The target is urease subunit beta from Blochmanniella pennsylvanica.

Target sequence: MIPGEFYISHGNIELNVGRQQVLVTIINTGDRPIQIGSHFHFYEVNSALKFNRVITRGFRLNIPSGTAIRFEPGQFRTVELVKYAGACKIYGFCKAIMGKLD

Starting antibody Fv, numbered sequentially along each chain: VH: EVQLVESGAEVKKPGSSVKVSCKASGDISEPMAFSWVRQAPGQGLEWMGGIIPILGKANYAQKFQGRVTITADESTSTAYMELSSLRSEDTAVYYCARLNPPLLGGNGFMVVMDVWGQGTTVTVSS VL: QSALTQPASVSGSLGQSVTISCTGSSSDVRRYEYVSWYQQHPGKAPNLMIYDTTRASGVSNRFSGSKSGNTASLTISGLQAEDEADYYCSSDLGNITLVFGGGTKLTVL

Every structure and binding outcome described here comes from computation, not from experiment.

## Design 1: VH 54 and 103

The replacements are VH isoleucine 54 to tyrosine and leucine 103 to lysine. In the starting antibody, our first reference, the isoleucine rests on target Ile27, Thr29 and Lys50, and the leucine on target Thr78 and Val79.

Against the reference, this variant is predicted to bind far more weakly. It has no reliable pose, so its contacts cannot be read. Added bulk or charge may disrupt packing, but neither replacement can be singled out.

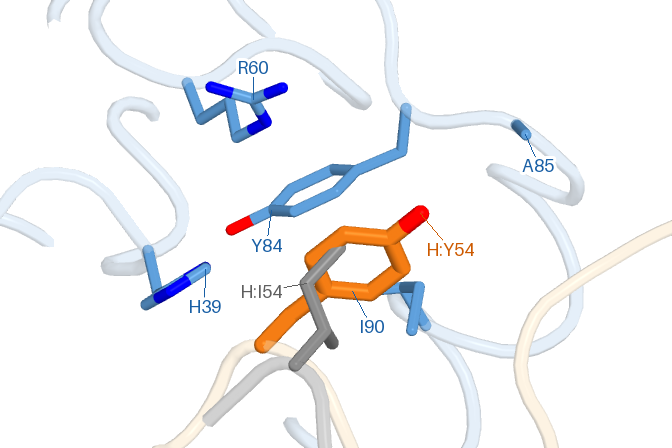
VH isoleucine 54 to tyrosine, with the old binder overlaid on the new pose, shows the old side chain in gray, the new in orange, and target His39, Arg60, Tyr84, Ala85 and Ile90 in blue. Each close-up shows one of several predicted models, with close polar atoms joined by dashes; the text counts only contacts that most of the models share.

## Design 2: VH 30, 33 and 100

This design takes VH glutamate 30 to glutamine, alanine 33 to isoleucine and asparagine 100 to isoleucine. The glutamate hydrogen-bonds to the target's Thr25 backbone, the alanine meets target Phe76, and the asparagine grazes both.

The computed verdict is that binding is destabilized. VH Gln30 keeps the bond and Ile33 still meets the ring, but Ile100 has no stable contact. VH Ile52 loses target Ile27 and VH Leu103 loses target Val79, so disturbed packing may be responsible.

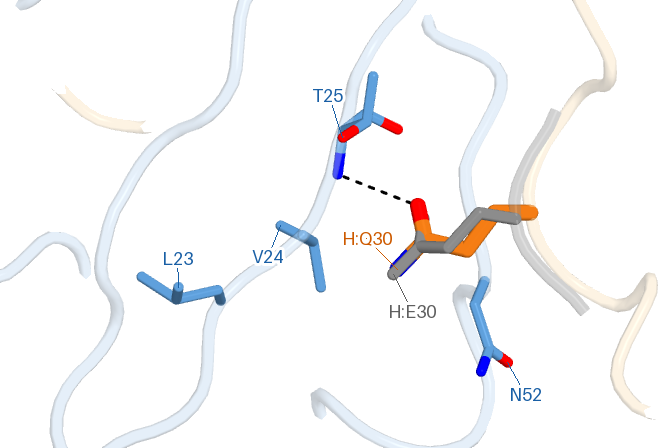
VH glutamate 30 to glutamine, beside target Thr25 and Asn52.

## Design 3: VH 30

VH glutamate 30 to methionine replaces the side chain that bonds to the target's Thr25 backbone.

The replacement is likely a wash for predicted binding. Methionine only brushes the target, and VH Ser29 also loses its hydrogen bond to target Asn52. VH Pro31 trades target Phe51 for Thr25 and Phe76, which may compensate. Neither hydrogen bond seems essential.

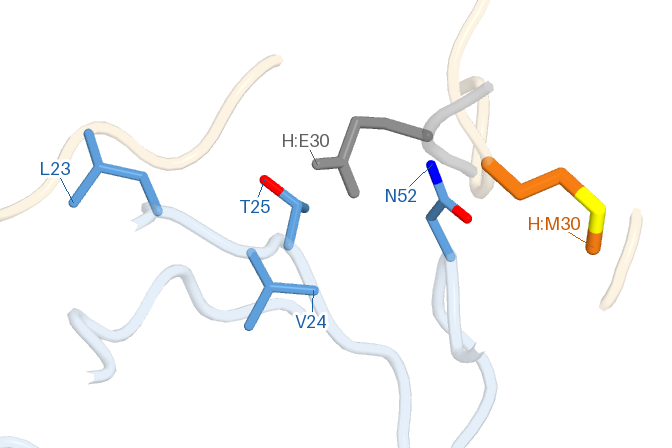
VH glutamate 30 to methionine, beside target Thr25 and Asn52.

## Design 4: VH 30, 31 and 101

Here VH glutamate 30 to tryptophan accompanies proline 31 to tyrosine and proline 101 to threonine. On the target, the glutamate bonds to Thr25, the first proline touches Ile27 and Phe51, and the second lies against Thr25, Phe76 and Arg77.

Variant and reference are predicted to bind about equally. VH Trp30 and Tyr31 together cover target Ile27, Phe51 and Phe76. VH Thr101 keeps the proline's backbone bond to target Thr78 and adds a bond to the Phe76 backbone. These gains may simply offset the bonds lost at VH 29 and 30.

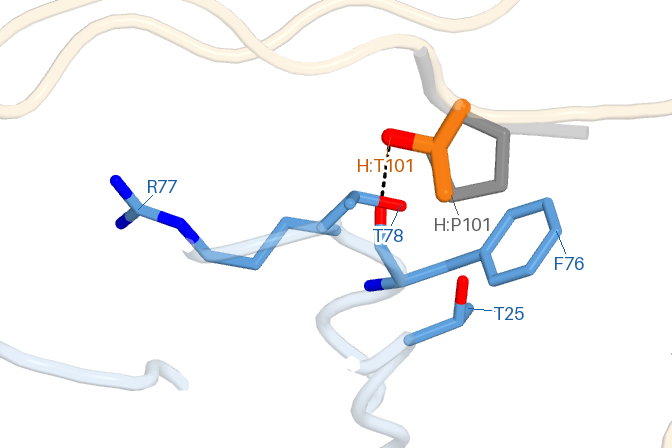
VH proline 101 to threonine, with target Thr25, Phe76, Arg77 and Thr78.

## Design 5: VH 30, 100 and 103

The replacements are VH glutamate 30 to aspartate, asparagine 100 to valine and leucine 103 to proline. On the target, the glutamate bonds to Thr25, the asparagine grazes Thr25 and Phe76, and the leucine covers Thr78 and Val79.

The combination is modelled as destabilizing for binding. The shorter aspartate loses the bond, valine only skims target Phe76, and proline meets target Leu23 and Thr78. VL Ile96 also leaves target Phe76. This design alone cannot show which change matters.

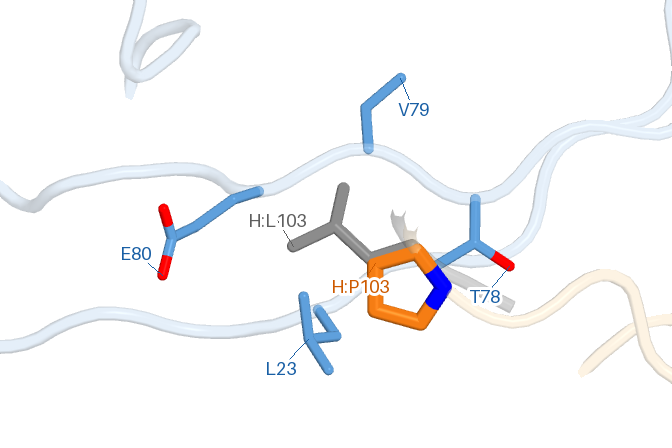
VH leucine 103 to proline, with target Leu23, Thr78, Val79 and Glu80.

## Design 6: VH 33

VH alanine 33 to glutamine changes a CDR-H1 residue whose methyl group sits against target Phe76.

The prediction is a large setback. Glutamine still contacts the ring, but VH Ser29 loses its bond to target Asn52 and VH Pro31 leaves target Phe51. A long polar side chain probably fits poorly beside this aromatic surface and displaces its own loop.

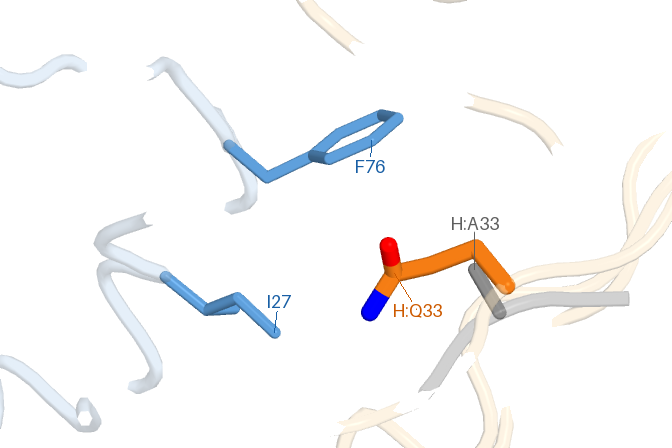
VH alanine 33 to glutamine, with target Ile27 and Phe76.

## Design 7: VH 101 and 106

VH proline 101 to tryptophan is paired with glycine 106 to tryptophan. The proline lies against target Thr25, Phe76 and Arg77, while the glycine just reaches Arg77.

This variant is expected to bind more weakly than the reference. VH Trp101 retains the backbone bond to target Thr78 but packs only against Phe76, and VH Trp106 merely grazes target Pro64. The large rings apparently find no matching surface.

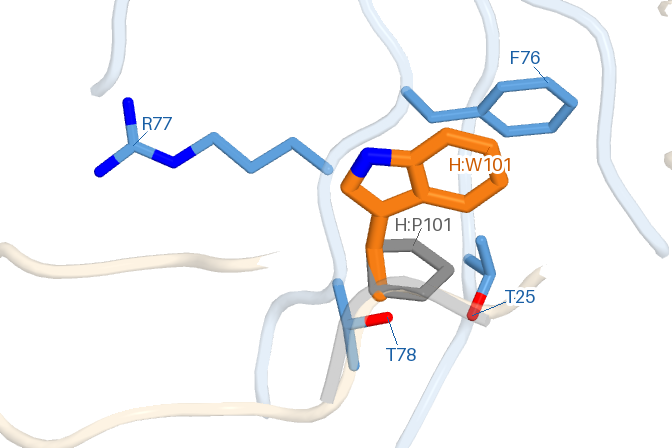
VH proline 101 to tryptophan, with target Thr25, Phe76, Arg77 and Thr78.

## Design 8: VH 111

VH valine 111 to phenylalanine enlarges a CDR-H3 residue that lightly touches target Phe76.

The computed effect on binding is strongly destabilizing. The new ring does meet target Phe76, but VL Ile96 loses that residue and VH Ile52 loses target Ile27. One contact may have been gained at the expense of the surrounding fit.

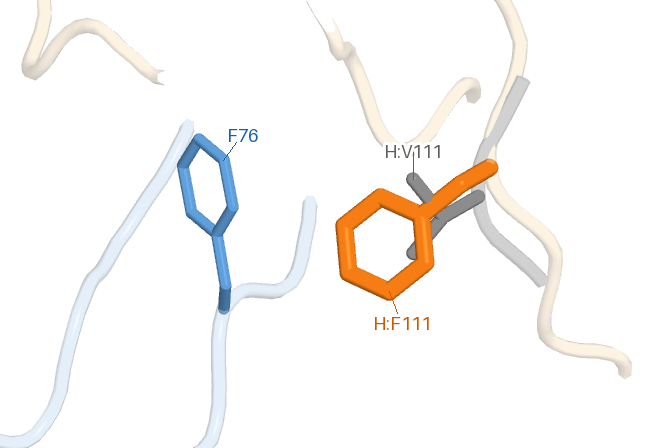
VH valine 111 to phenylalanine, beside target Phe76.

## Design 9: VH 54 and 111

This design combines VH isoleucine 54 to glutamate with valine 111 to tyrosine. The isoleucine covers target Ile27, Thr29 and Lys50, and the valine skims target Phe76.

The pair is likely a slight setback for predicted binding. VH Glu54 keeps only target Ile27, and VL Ile96 again loses its contact. VH Tyr111, however, both packs against target Phe76 and hydrogen-bonds to its backbone. That bond may explain why this design fares better than the phenylalanine version.

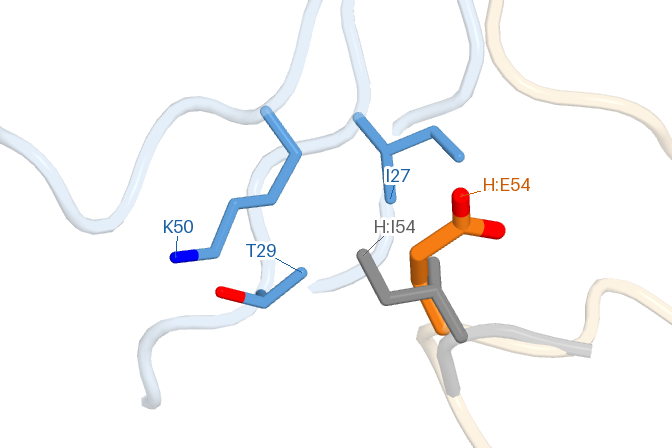
VH isoleucine 54 to glutamate, with target Ile27, Thr29 and Lys50.

## Design 10: VH 29, 101 and 102

The replacements are VH serine 29 to asparagine, proline 101 to leucine and proline 102 to serine. The original serine bonds to target Asn52, the first proline sits on target Thr25, Phe76 and Arg77, and the second grazes target Thr78.

Predicted binding is far weaker than for the reference. No dependable pose emerges. Proline restricts the backbone, so removing two in a row may loosen CDR-H3, although the replacement at VH 29 could contribute.

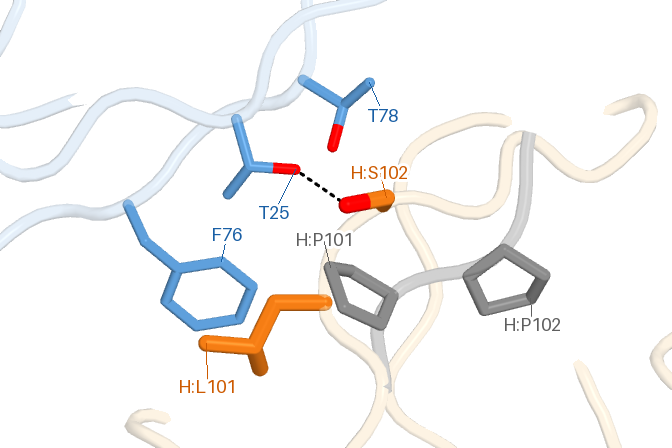
VH proline 101 to leucine and proline 102 to serine, with target Thr25, Phe76 and Thr78 and the old binder overlaid on the new pose.

## Design 11: VH 100

VH asparagine 100 to histidine alters a CDR-H3 residue in marginal contact with target Thr25 and Phe76.

The replacement is computed to stabilize binding, and this design becomes the reference. Histidine lightly touches the same residues plus target Thr78. VH Ser29 gains packing against target Asn52, and VH Glu30 against target Thr25. The polar ring may help seat the neighbouring loop, since its own contacts are slight.

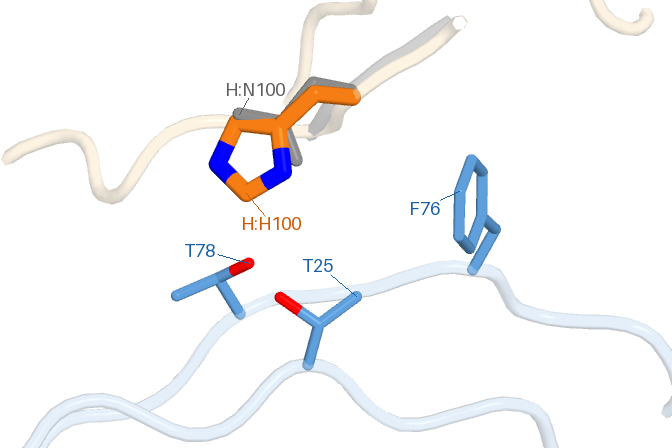
VH asparagine 100 to histidine, with target Thr25, Phe76 and Thr78.

## Design 12: VH 105, 108 and 109

With VH His100 in place, the replacements are VH glycine 105 to proline, glycine 108 to lysine and phenylalanine 109 to asparagine. Neither glycine holds a target contact, and the phenylalanine only brushes target Phe76.

The prediction is a slight improvement, so all three enter the reference. VH Asn109 hydrogen-bonds to the target's Phe76 backbone and rests against Arg77, while the other two make no lasting contact. An amide suits exposed backbone, though a change in loop shape could also help.

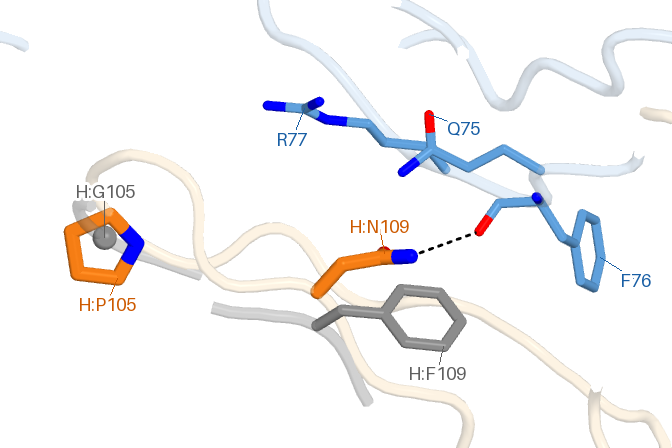
VH phenylalanine 109 to asparagine and glycine 105 to proline, with target Gln75, Phe76 and Arg77.

## Design 13: VH 55 and 100

VH leucine 55 to alanine accompanies histidine 100 to alanine. The leucine lies on target Ile27 and Thr29, and the histidine grazes target Thr25, Phe76 and Thr78.

Against the new reference, the variant is predicted to bind more weakly. Both alanines scarcely reach the target, and VH Pro31 and Ile54 lose target Ile27. Uncovering that hydrophobic residue is a plausible cost, as is removing the histidine.

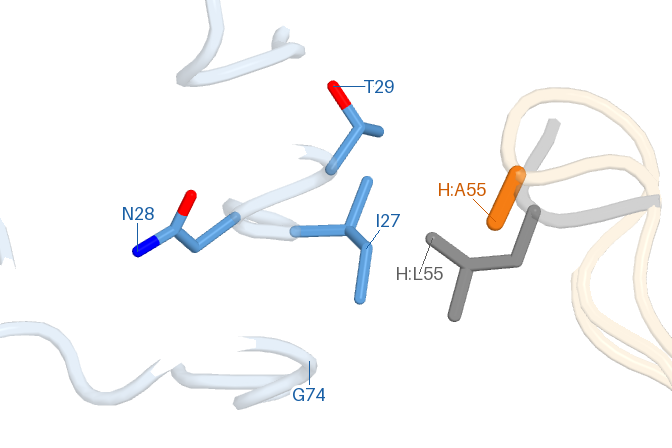
VH leucine 55 to alanine, with target Ile27, Thr29 and Gly74.

## Design 14: VH 30 and 103

VH glutamate 30 to aspartate and leucine 103 to proline now appear as a pair. The glutamate bonds to and packs against target Thr25, and the leucine here spans target Leu23, Thr78, Val79 and Glu80.

The computed verdict is neutral for binding. Aspartate still touches target Thr25, and proline keeps target Leu23 and Thr78. This tolerance suggests that VH Val100 was the liability in design 5, although the backgrounds differ.

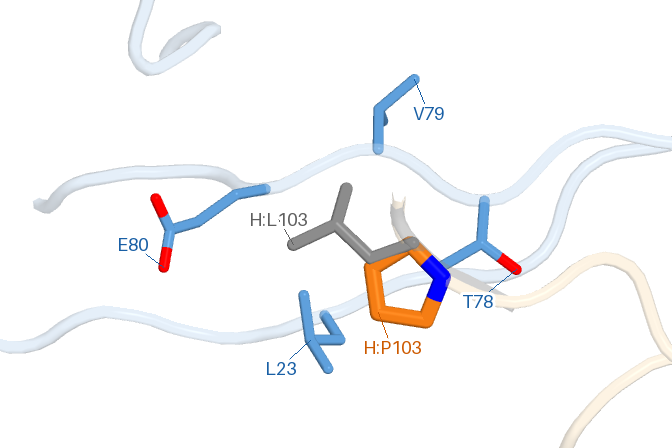
VH leucine 103 to proline, beside target Leu23, Thr78, Val79 and Glu80.

## Design 15: VH 31 and 55

The replacements are VH proline 31 to aspartate and leucine 55 to tryptophan. Both old residues contact target Ile27, with the proline also on Phe51 and the leucine on Thr29.

The pair is a predicted setback. Tryptophan keeps the leucine's contacts and adds target Gly74. Aspartate leaves the hydrophobic pair to bond with target Thr25, while VH Ser29 and Glu30 lose their hydrogen bonds. Placing a charge by a nonpolar patch seems the likelier cause, but it is not tested alone.

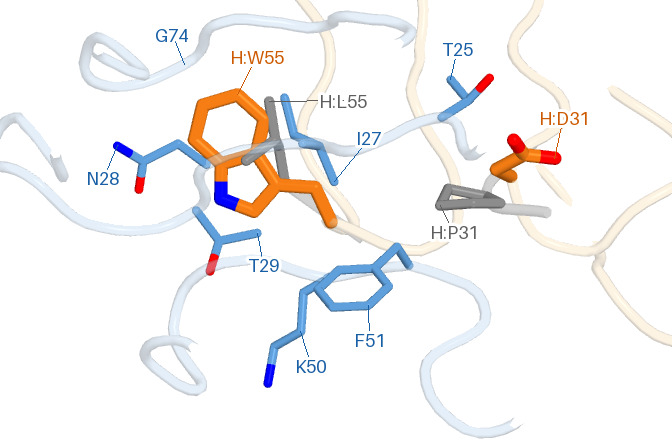
VH leucine 55 to tryptophan and proline 31 to aspartate, with target Thr25, Ile27, Thr29, Phe51 and Gly74.

## Design 16: VH 54 and VL 95

VH isoleucine 54 to valine comes with VL asparagine 95 to lysine. The isoleucine covers target Ile27, Thr29 and Lys50, and the asparagine has no stable target contact.

Variant and reference are expected to bind about the same. Valine preserves all three contacts and lysine adds none. A smaller branched hydrophobic residue appears sufficient at VH 54.

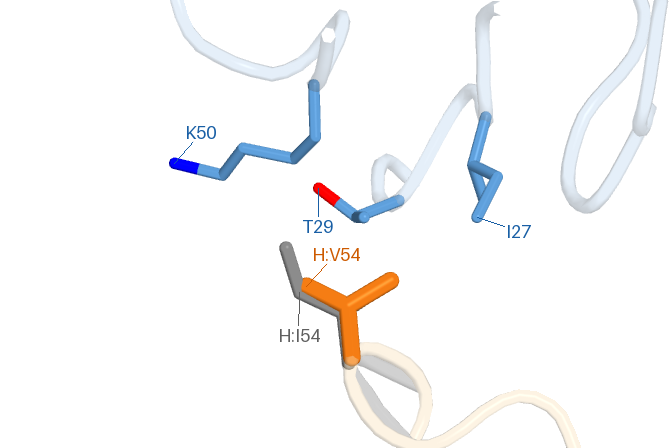
VH isoleucine 54 to valine, with target Ile27, Thr29 and Lys50.

## Design 17: VH 100 and 109

This design takes VH histidine 100 to threonine and asparagine 109 to serine. The histidine skims target Thr25, Phe76 and Thr78, while the asparagine bonds to the target's Phe76 backbone and leans on Arg77.

Binding is modelled as destabilized. Serine loses the bond, perhaps because it is too short, and threonine grazes only target Phe76. Either replacement could account for the decline.

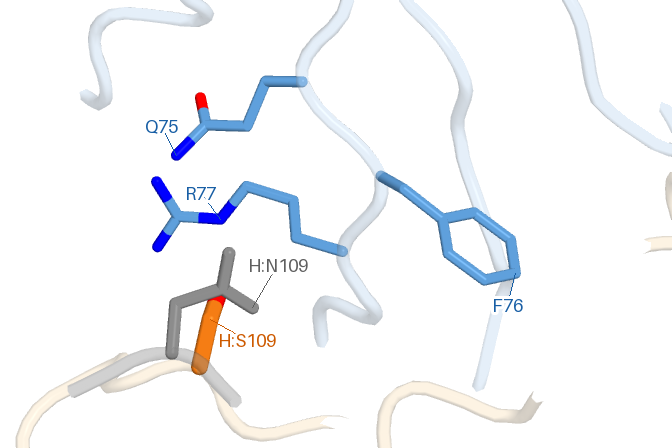
VH asparagine 109 to serine, with target Gln75, Phe76 and Arg77.

## Design 18: VH 102 and VL 95

VH proline 102 to methionine is paired with VL asparagine 95 to lysine. The proline just reaches target Thr78, and the asparagine holds no target contact.

The pair is a predicted improvement and enters the reference. Neither new side chain steadily touches the target, so direct contacts do not explain the gain. VH Asn107 adds a backbone bond to target Arg77, VH Asn109 shifts its bond to the target's Thr78 backbone, and VH Leu55 gains target Gly74. CDR-H3 may settle differently without the proline. The lysine brought no evident gain in design 16, but may contribute here.

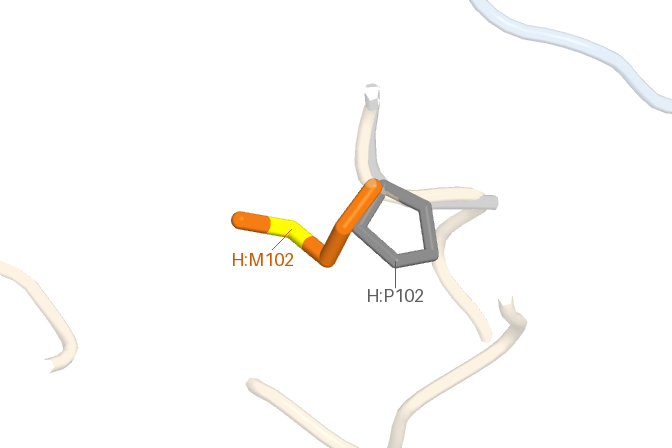
VH proline 102 to methionine, with no target residue near enough to draw.

## What the predictions favor

Design 18 is the best overall and is predicted to bind far better than the start. It carries VH His100, Met102, Pro105, Lys108 and Asn109, together with VL Lys95.

Final sequence: VH: EVQLVESGAEVKKPGSSVKVSCKASGDISEPMAFSWVRQAPGQGLEWMGGIIPILGKANYAQKFQGRVTITADESTSTAYMELSSLRSEDTAVYYCARLHPMLLPGNKNMVVMDVWGQGTTVTVSS VL: QSALTQPASVSGSLGQSVTISCTGSSSDVRRYEYVSWYQQHPGKAPNLMIYDTTRASGVSNRFSGSKSGNTASLTISGLQAEDEADYYCSSDLGKITLVFGGGTKLTVL

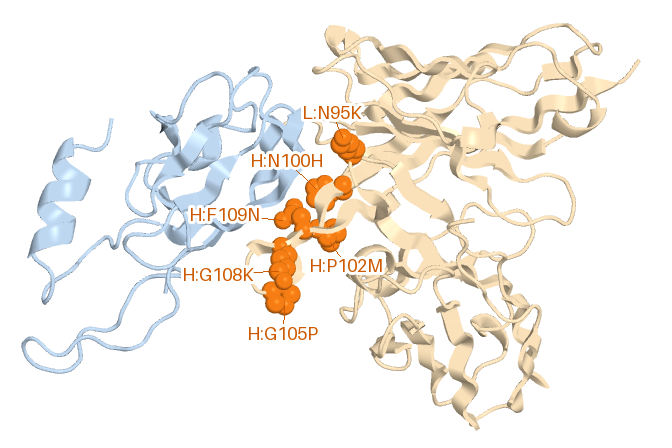
The whole final complex, with the target in pale blue, the binder in pale orange and side chains that differ from the start as orange spheres.

The predictions favor compact nonpolar side chains over target Ile27 and Phe76. VH Pro31, Ala33, Ile52, Ile54 and Leu55 provide this cover, and valine appears acceptable at 54. Along target Phe76 to Thr78, they favor CDR-H3 packing combined with backbone hydrogen bonds, supplied by VH Pro101, Asn107 and Asn109. Histidine at VH 100, which finally packs against target Thr25, is the only replacement with a predicted benefit in isolation. VH 30 seems comparatively tolerant.

The clearest replacements to avoid are glutamine at VH 33 and phenylalanine at VH 111. Combined replacements also caution against aspartate at VH 31, alanine at VH 55, large side chains at VH 101, and tyrosine at VH 54 paired with lysine at VH 103. Overall, the predictions reward preserving the close hydrophobic fit and matching the target's backbone more than adding bulk.